The target is an endonuclease, an enzyme that cuts nucleic acid chains internally, from unclassified archaeal viruses; the sequence shown may be only one of its domains. The binder is a 67-residue minibinder made of three helices. No laboratory binding data stand behind this text: every structure and every effect described is computed.

Target sequence: MGYAQGNYENMSENVIVEGSVAEIGDAVITRLLAAGLINPKQKEKAKKINWERLLSYEYVNKFYAETPHWFRIEVGPIPNGDTTNLYARTRRWADAVLRMPDHLLIIEFKMKAEPSVVSQLEHYGQLLPQTPLFKKYRNEPVKIKIVAAMVDEQVHKYIESRGIEVEIYKPSNYDQWYKQVILKEKS

Starting binder: MYETPEEKERYEKIKAIMLEVVEEYKGAELSTIRAAFMYVVSVLAKDDKDAKTIIRVMEEALKEYER

Computed backbone of the complex, before any changes:
């Protein structure tokens, strides 16, 4: 084989391409790299998808875009300048806090909800009024909610038995997650 | 108050890239393009505020798919 001649372009400007999620994502990432909008280190870190963070962005954008909200908020009192490494390891992070008209709402996002989320959320609810960012709301009720893409019936009943609202929401990436995580397919 | 001139330029570049990809991949389902763009948000966003702005830009670009 001598050398590759230039392709005559089966890919003209008028060709419409049907693509997969991965192909379309790669097309955007390649252009972002070329434009200097991301660097190769960012691309390498993105190989591991943070499914629950994507779920939180999509859900809040769809239903609460105009509601004041905070993502990934450390809840509870801040240590008084003491051993920050120790307290950093014990800190609790709420996935989202929304400023509803007459209460604060804590939402935990799970692709698949498990029973352990109950104790986590109950704890966050107790800690939220002690959080410096929310001190001015300390006299308002705090409500807690789970938004899950998937939950087994028994787990769903258990969570509701503790007085926690459960909402089922399947994000745009649900099928990709199901294939990669539940079915454990490589790709 | 709004983005700095540098931030505005960045968001305009992101939108232009997304529009190019929407046009190139019009053969795909809208849901497929949206899923790919949401993945890109996770790569591109510096923080949660940036992610919200990029999602708004994404929705603007996706409107072109319908026309």
């Amino acid at each position: 084989m001598g050398y590759a001649q230039g392709n005559y372009e089966n890919m003209s400007e008028n060709v419409i391409v049907e693509g997969s999620v991965a192909e379309i994502g790669d097309a955007v990432i390649t252009r972002l790299l070329a434009a200097g909008l991301i660097n190769p280190k960012q691309k390498e870190k993105a190989k591991k998808i943070n499914w629950e963070r994507l779920l939180s962005y999509e859900y809040v954008n769809k239903f609460y875009a105009e509601t004041p909200h905070w993502f990934r908020i450390e809840v509870g009192p801040i240590p008084n300048g003491d051993t920050t490494n120790l307290y950093a390891r014990t800190r609790r992070w709420a996935d989202a806090v929304l400023r509803m008209p007459d209460h604060l709402l804590i939402i935990e996002f799970k692709m698949k909800a498990e029973p352990s989320v109950v104790s986590q959320l109950e704890h966050y609810g107790q800690l939220l009024p002690q959080t410096p960012l929310f001190k001015k709301y300390r006299n308002e009720p705090v409500k807690i909610k789970i938004v899950a893409a998937m939950v087994d019936e028994q787990v769903h009943k258990y969570i509701e038995s503790r007085g926690i609202e459960v909402e089922i929401y399947k994000p745009s990436n649900y099928d990709q997650w199901y294939k990669q995580v539940i079915l454990k397919e490589k790709s | 108050m709004y983005e700095t001139p540098e931030e505005k330029e960045r968001y305009e570049k992101i939108k232009a890239i997304m529009l190019e990809v929407v046009e190139e991949y019009k053969g795909a389902e809208l849901s497929t393009i949206r899923a790919a763009f949401m993945y890109v948000v996770s790569v591109l966003a510096k923080d949660d505020k940036d992610a919200k702005t990029i999602i708004r830009v994404m929705e603007e670009a996706l409107k072109e798919y319908e026309r």

The site is mostly helical. Val21 to Ala35 of the target offer a largely greasy surface interrupted by Arg31, and Gln42 to Ala46 and Leu54 to Asn61 add two more helical stretches. Around them lie the loop at Val15 to Ser20, the strand residues His69 and Phe71, and the loop residues Ser172 and Asn173. In the starting design, helix 1 of the binder packs Ile17, Val21 and Tyr25 against this surface, while its Glu20 and Glu24 form salt bridges with the target's Arg31. Helices 2 and 3 cover the rest.

## Candidate 1: positions 43 and 44

Problem: V43A + L44Y changes two neighbours in helix 2. Does a smaller residue beside a larger, aromatic one suit the site?

Solution: This candidate is predicted to bind far worse, so the start remains the best design so far. Val43 packs on the target's Gln42 and Ala46, and Ala43 hardly reaches them. Leu44 packs on Leu32, whereas Tyr44 spreads over Ile29, Ile38, Gln42 and Lys43. Alanine's smaller side chain probably gives up useful packing, though the pair cannot show which substitution costs more.

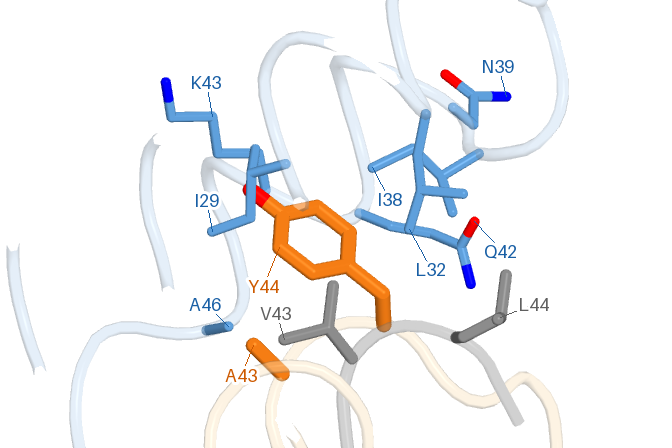
L44Y and V43A, with the old side chains in gray, the new ones in orange, and target residues including Leu32, Ile38, Gln42 and Ala46 in blue. Only one of the repeated predictions is pictured each time, with dashes for its possible hydrogen bonds; a bond that most other predictions lack is treated as absent in the text.

## Candidate 2: positions 25 and 48

Problem: Y25L + D48Y removes an aromatic ring at the end of helix 1 and adds one in helix 3. Is that a good exchange?

Solution: It is expected to hurt binding badly, and it is not kept. Tyr25 packs on the target's Val17, Gly19, Ile24 and Ala27; Leu25 keeps only Ile24. Asp48 hydrogen-bonds to Tyr57 and packs on Phe71, while Tyr48 finds no lasting partner. Leucine, lacking the ring, likely covers less of the loop, but the two losses come together.

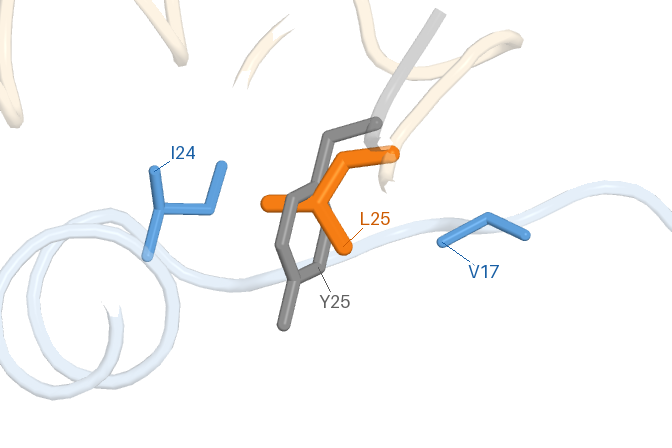
Y25L near the target's Val17 and Ile24, with the old binder laid onto the new pose.

## Candidate 3: positions 33 and 42

Problem: I33M + S42A alters two helix 2 residues. Can a longer side chain at 33 go with a plainer one at 42?

Solution: The candidate is expected to be a weaker binder, and the starting design still leads. Met33 gains packing on the target's Ile24, which Ile33 scarcely meets. Ser42 packs on Leu54, and Ala42 all but loses that contact. The smaller side chain at 42 may be the cost, since the change at 33 adds contact.

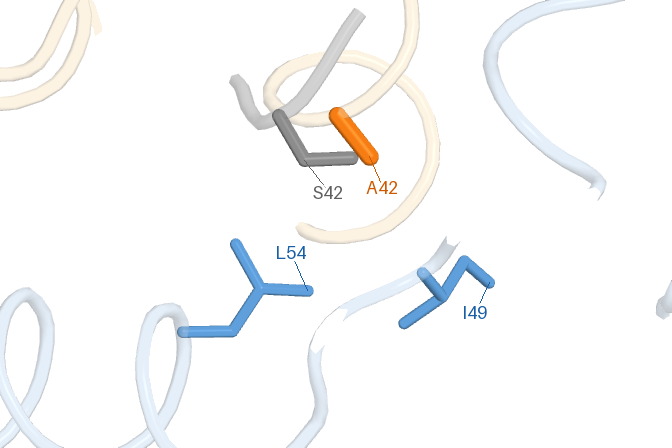
S42A beside the target's Ile49 and Leu54.

## Candidate 4: positions 35 and 39

Problem: A35G + Y39S trims two helix 2 residues. Does the interface need their bulk?

Solution: Binding is predicted to diminish, so neither substitution is carried forward. Ala35 packs on the target's Val21 and Ser172 and makes a backbone hydrogen bond to Asn173; Gly35 has only faint contact with all three. Tyr39 packs on Ala46 and Ile49 and hydrogen-bonds to the backbone of Ala46, but Ser39 has just a hydrogen bond to Gln176. A small polar residue is probably a poor stand-in beside Ile49.

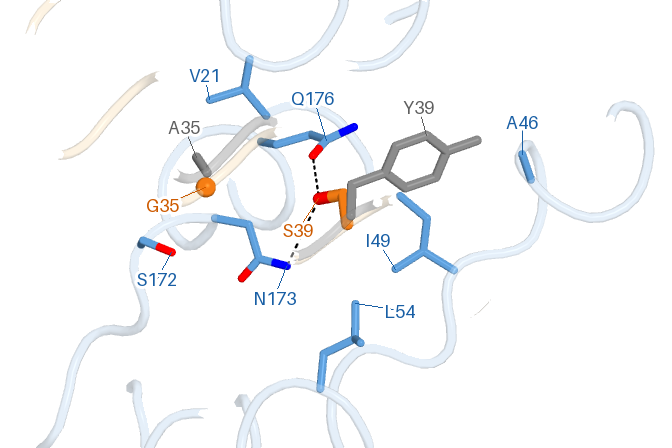
Y39S and A35G, with target residues including Val21, Ala46, Ile49, Asn173 and Gln176.

## Candidate 5: positions 38 and 59

Problem: M38G + E59L strips a side chain from helix 2 and swaps a charge for a greasy residue in helix 3. What follows?

Solution: The pair is predicted to bind much worse, and the start holds its place. Met38 packs on the target's Glu58, while Gly38 only grazes Leu54. Glu59 has little contact with Asn61, and Leu59 has no stable one. Nearby, Tyr39 loses Ile49 and Ser42 loses Leu54. Glycine has no side chain to pack, which likely accounts for part of the drop.

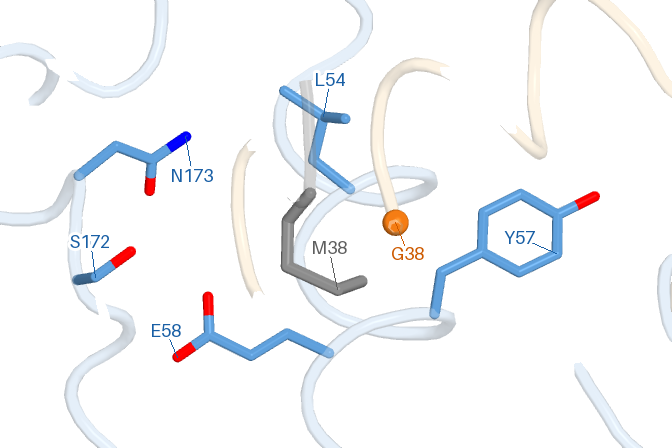
M38G, with target residues including Leu54, Tyr57 and Glu58.

## Candidate 6: positions 26 and 44

Problem: K26R + L44F keeps the charge in the first loop and puts an aromatic residue in helix 2. Is either welcome?

Solution: Together they are expected to hurt, and both are dropped. Lys26 packs on the target's Ile16, a contact Arg26 does not hold. Phe44 keeps Leu44's packing on Leu32 and adds Ile38, yet Tyr39 stops packing on Ala46. The contacts do not settle the matter; the bulk of phenylalanine may simply fit less well.

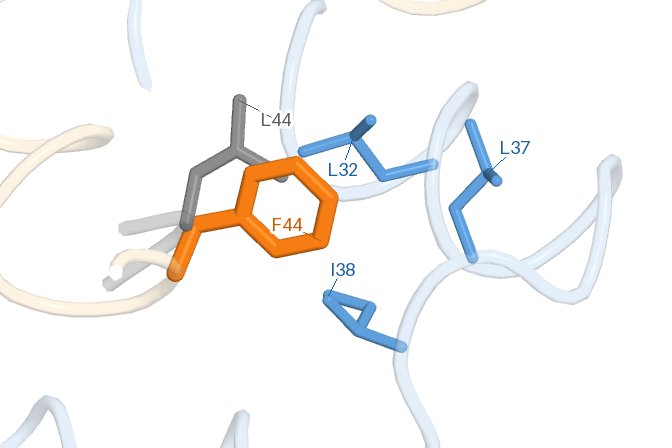
L44F near the target's Leu32, Leu37 and Ile38.

## Candidate 7: positions 31 and 44

Problem: S31E + L44A places a negative charge early in helix 2 and shortens position 44. Does less bulk there work?

Solution: This candidate is predicted to bind better, and both substitutions enter the best design so far. Ser31 has no settled contact, and Glu31 just brushes the target's Ser172. Ala44 gives up Leu44's packing on Leu32 but gains a backbone hydrogen bond to Gln42. Small size may suit position 44, although the contacts explain the gain only in part and S31E could contribute.

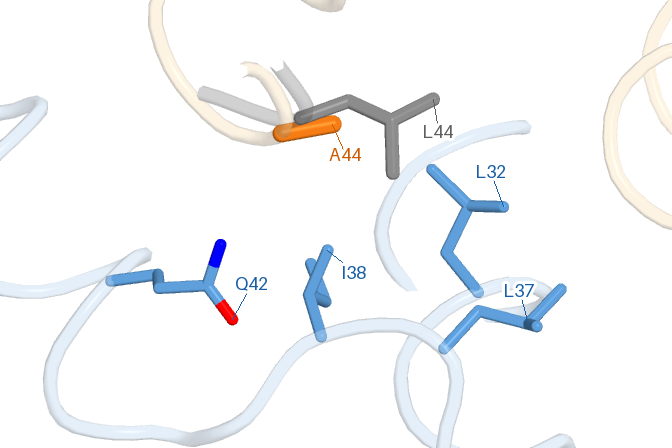
L44A near the target's Leu32, Leu37, Ile38 and Gln42.

## Candidate 8: positions 35 and 39

Problem: A35G + Y39I brings glycine to 35 again, now with a greasy residue at 39. Does the partner matter?

Solution: The pair is expected to help, and it joins the best design so far. Ala35 packs on the target's Val21 and Ser172; Gly35 instead makes a backbone hydrogen bond to Asn173. Tyr39 packs on Ile29 and Ile49, and Ile39 on Ile49 and Asn173. Isoleucine is hydrophobic, so it probably suits Ile49 better than serine did. One blemish is that Glu31 now sits near Glu58, a like charge.

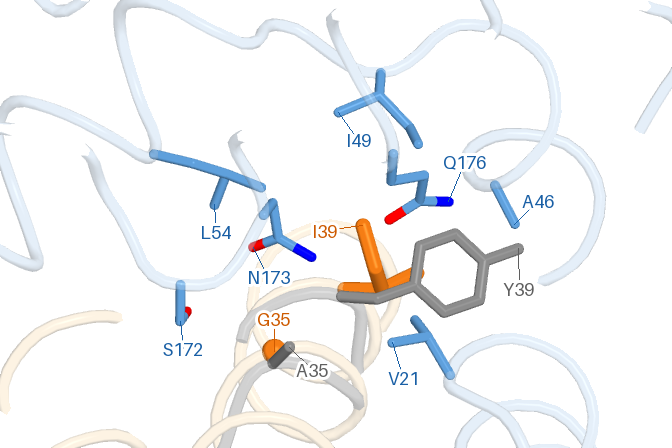
Y39I and A35G, with target residues including Val21, Ile49, Ser172 and Asn173.

## Candidate 9: positions 31 and 34

Problem: E31S + R34G removes two charged side chains from the start of helix 2. Does the interface miss them?

Solution: It is predicted to be a far weaker binder, so Glu31 and Arg34 stay. Ser31 relieves the closeness to the target's Glu58, but Gly34 nearly loses Arg34's packing on Ser172. Gly35 also loses its backbone hydrogen bond to Asn173, and Tyr25 its packing on Ala27. Losing the long arginine side chain is a likely cost, but the pair does not isolate it.

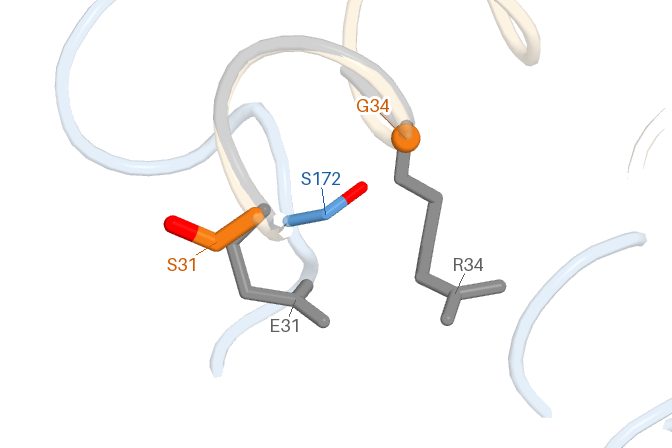
E31S and R34G beside the target's Ser172.

## Candidate 10: positions 42 and 52

Problem: S42Q + K52M lengthens a polar residue in helix 2 and replaces a charge with a greasy side chain in helix 3. Do they fit?

Solution: Binding is predicted to improve, and both substitutions are carried forward. Ser42 packs on the target's Leu54; Gln42 packs on Ile49 and its side chain hydrogen-bonds to the backbone of Lys45, Lys48 and Asn50. Lys52 packs on His69 and Phe71, while Met52 keeps Phe71 and adds Tyr57, Val60 and Asn61. Glutamine's longer polar side chain probably helps it reach that backbone, though the gain belongs to the pair.

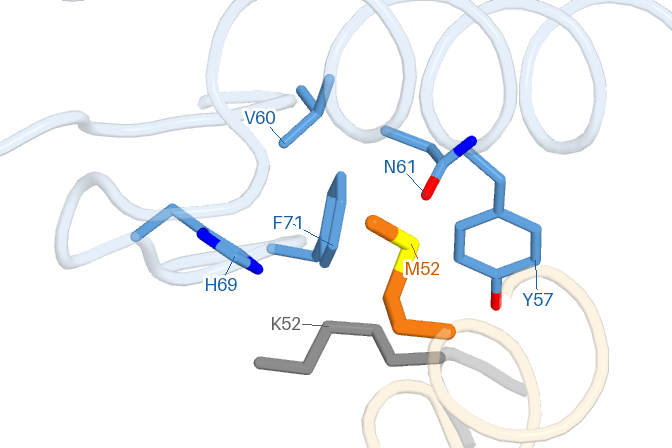
K52M, with the target's Tyr57, Val60, Asn61, His69 and Phe71.

## Candidate 11: positions 39 and 52

Problem: I39Y + M52K returns both positions to their starting residues. Are they still needed in their newer form?

Solution: The reversal is expected to hurt, so Ile39 and Met52 remain. Tyr39 packs on the target's Ile29 and Ile49 and hydrogen-bonds to the backbone of Ala46, but Gly35 loses its backbone hydrogen bond to Asn173. Lys52 goes back to His69 and Phe71, leaving Tyr57, Val60 and Asn61. A charged lysine is probably less at ease than methionine against this partly greasy patch.

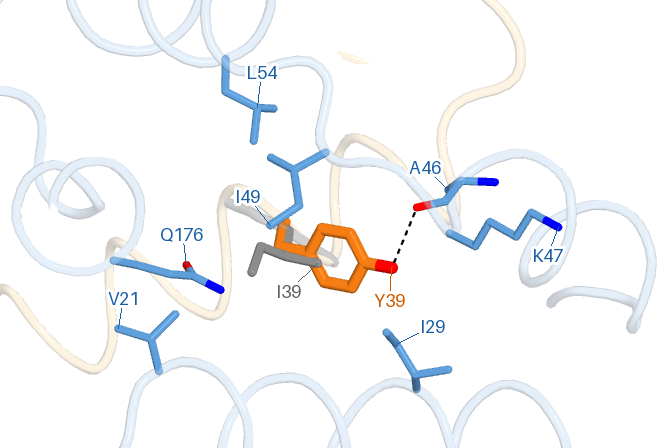
I39Y, with target residues including Ile29, Ala46, Ile49 and Gln176.

## Candidate 12: positions 26 and 48

Problem: K26R + D48E preserves the charge at both sites, in the first loop and in helix 3. Is charge enough?

Solution: Predicted binding is about the same, and the best design so far is left unchanged. Lys26 only skims the target's Ile16 and Val17, and Arg26 has no steady contact. Glu48 still packs on Tyr57 and Phe71 but lacks Asp48's hydrogen bond to Tyr57. Keeping the charges may be why so little changes.

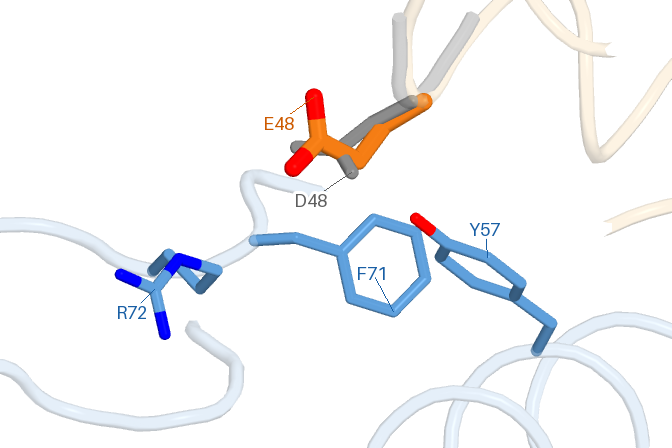
D48E near the target's Tyr57, Phe71 and Arg72.

## Candidate 13: positions 35 and 39

Problem: G35A + I39F restores alanine at 35 and tries a large aromatic residue at 39. Does wider contact pay?

Solution: No real change is expected, and Gly35 and Ile39 are retained. Ala35 packs on the target's Val21, Ser172 and Asn173 but loses the backbone hydrogen bond to Asn173. Ile39 packs on Ala46 and Ile49; Phe39 gives up Ala46 and reaches Val21, Trp51, Leu54, Asn173 and Gln176 as well as Ile49. Both residues at 39 are hydrophobic, which may be why they perform alike.

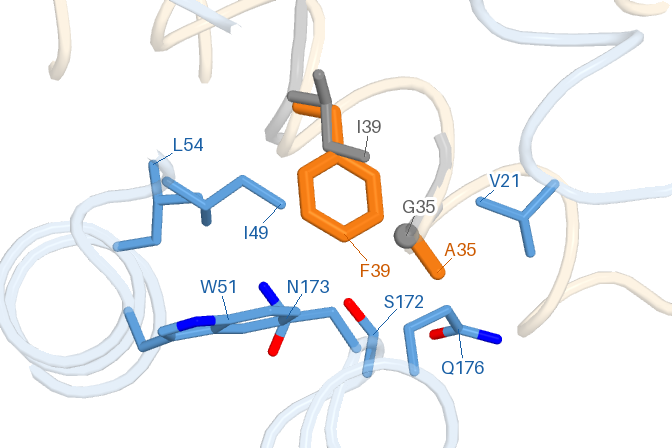
I39F and G35A, with target residues including Val21, Ile49, Trp51, Asn173 and Gln176.

## Candidate 14: positions 27 and 55

Problem: G27D + I55K adds a charge to the first loop and another to helix 3. Can these places take one?

Solution: Binding is predicted to diminish greatly, and the modelled pose shifts; neither substitution is kept. Gly27's backbone-to-backbone hydrogen bond with the target's Val17 disappears. Ile55 packs on Tyr57 and Asn61, while Lys55 barely meets His69. Tyr25 also leaves Val17 for Glu23. Charged lysine is likely a poor replacement for greasy Ile55, but the loop change may matter as much.

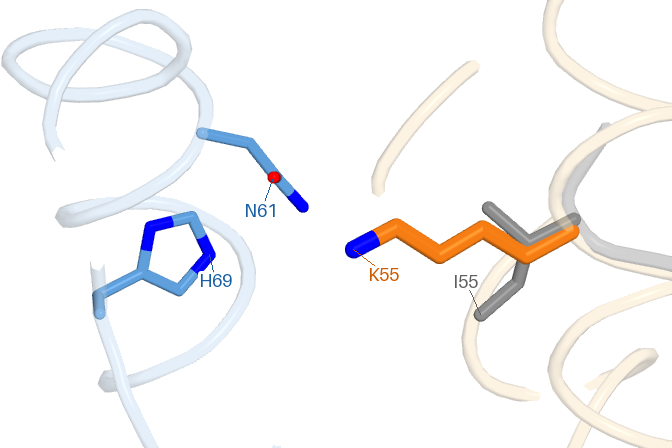
I55K near the target's Asn61 and His69, with the old binder laid onto the new pose.

## Candidate 15: positions 42 and 56

Problem: Q42R + R56D puts a positive charge in helix 2 and reverses one in helix 3. Does the site favor the new charges?

Solution: The candidate is predicted to bind worse, and the previous best stands. Gln42's hydrogen bonds to the backbone of the target's Lys45, Lys48 and Asn50 vanish, and Arg42 lies close to Lys45 and Arg53. Arg56 hydrogen-bonds to the backbone of Ala65, whereas Asp56 hardly touches Asn61. Repulsion between like charges at 42 is a probable factor, alongside the loss at 56.

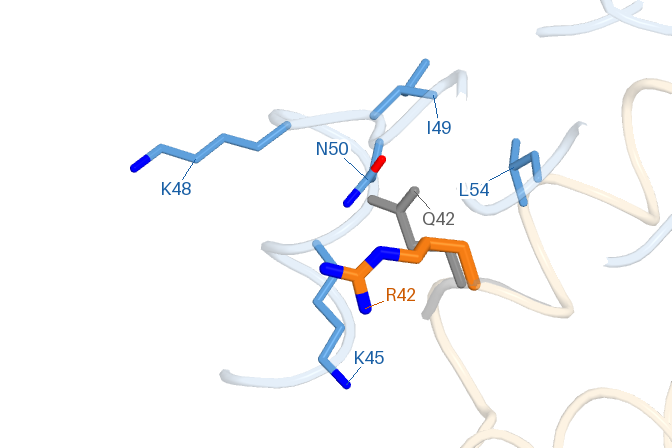
Q42R, with the target's Lys45, Lys48, Ile49, Asn50 and Leu54.

## The best design overall

The best design overall is the one reached with candidate 10. It carries S31E, A35G, Y39I, S42Q, L44A and K52M, and is predicted to bind far better than the start.

Final binder: MYETPEEKERYEKIKAIMLEVVEEYKGAELETIRGAFMIVVQVAAKDDKDAMTIIRVMEEALKEYER

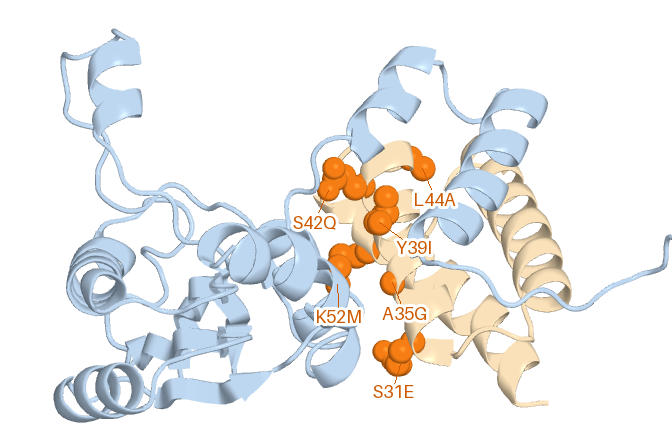
The whole final complex, with the target in pale blue, the binder in pale orange, and the side chains that differ from the start as orange spheres.

## What this target wants from a binder

The predictions favor a greasy core with well-placed polar contacts. On helix 1, Ile17, Val21 and Tyr25 cover the target's first helix while Glu20 and Glu24 pair with Arg31; of these only Tyr25 was varied, and leucine there was part of a much weaker pair.

On helix 2, position 39 appears to want a hydrophobic side chain: isoleucine and phenylalanine did similarly, and serine appeared in a losing pair. Position 42 seems to suit a neutral polar residue long enough to reach the backbone near Lys48, with arginine less promising beside Lys45. Position 44 seems to prefer alanine to bulky aromatics. Met38, Arg34 and Val43 look worth keeping, since smaller replacements came with losses, though always in pairs. Position 35 accepts glycine or alanine.

On helix 3, the predictions favor a greasy residue at 52 and 55, against Tyr57 and Asn61, and an acid at 48. What to avoid, as far as paired substitutions can tell, is lysine at 52 or 55, trimming the side chains that pack, and positive charge near Lys45.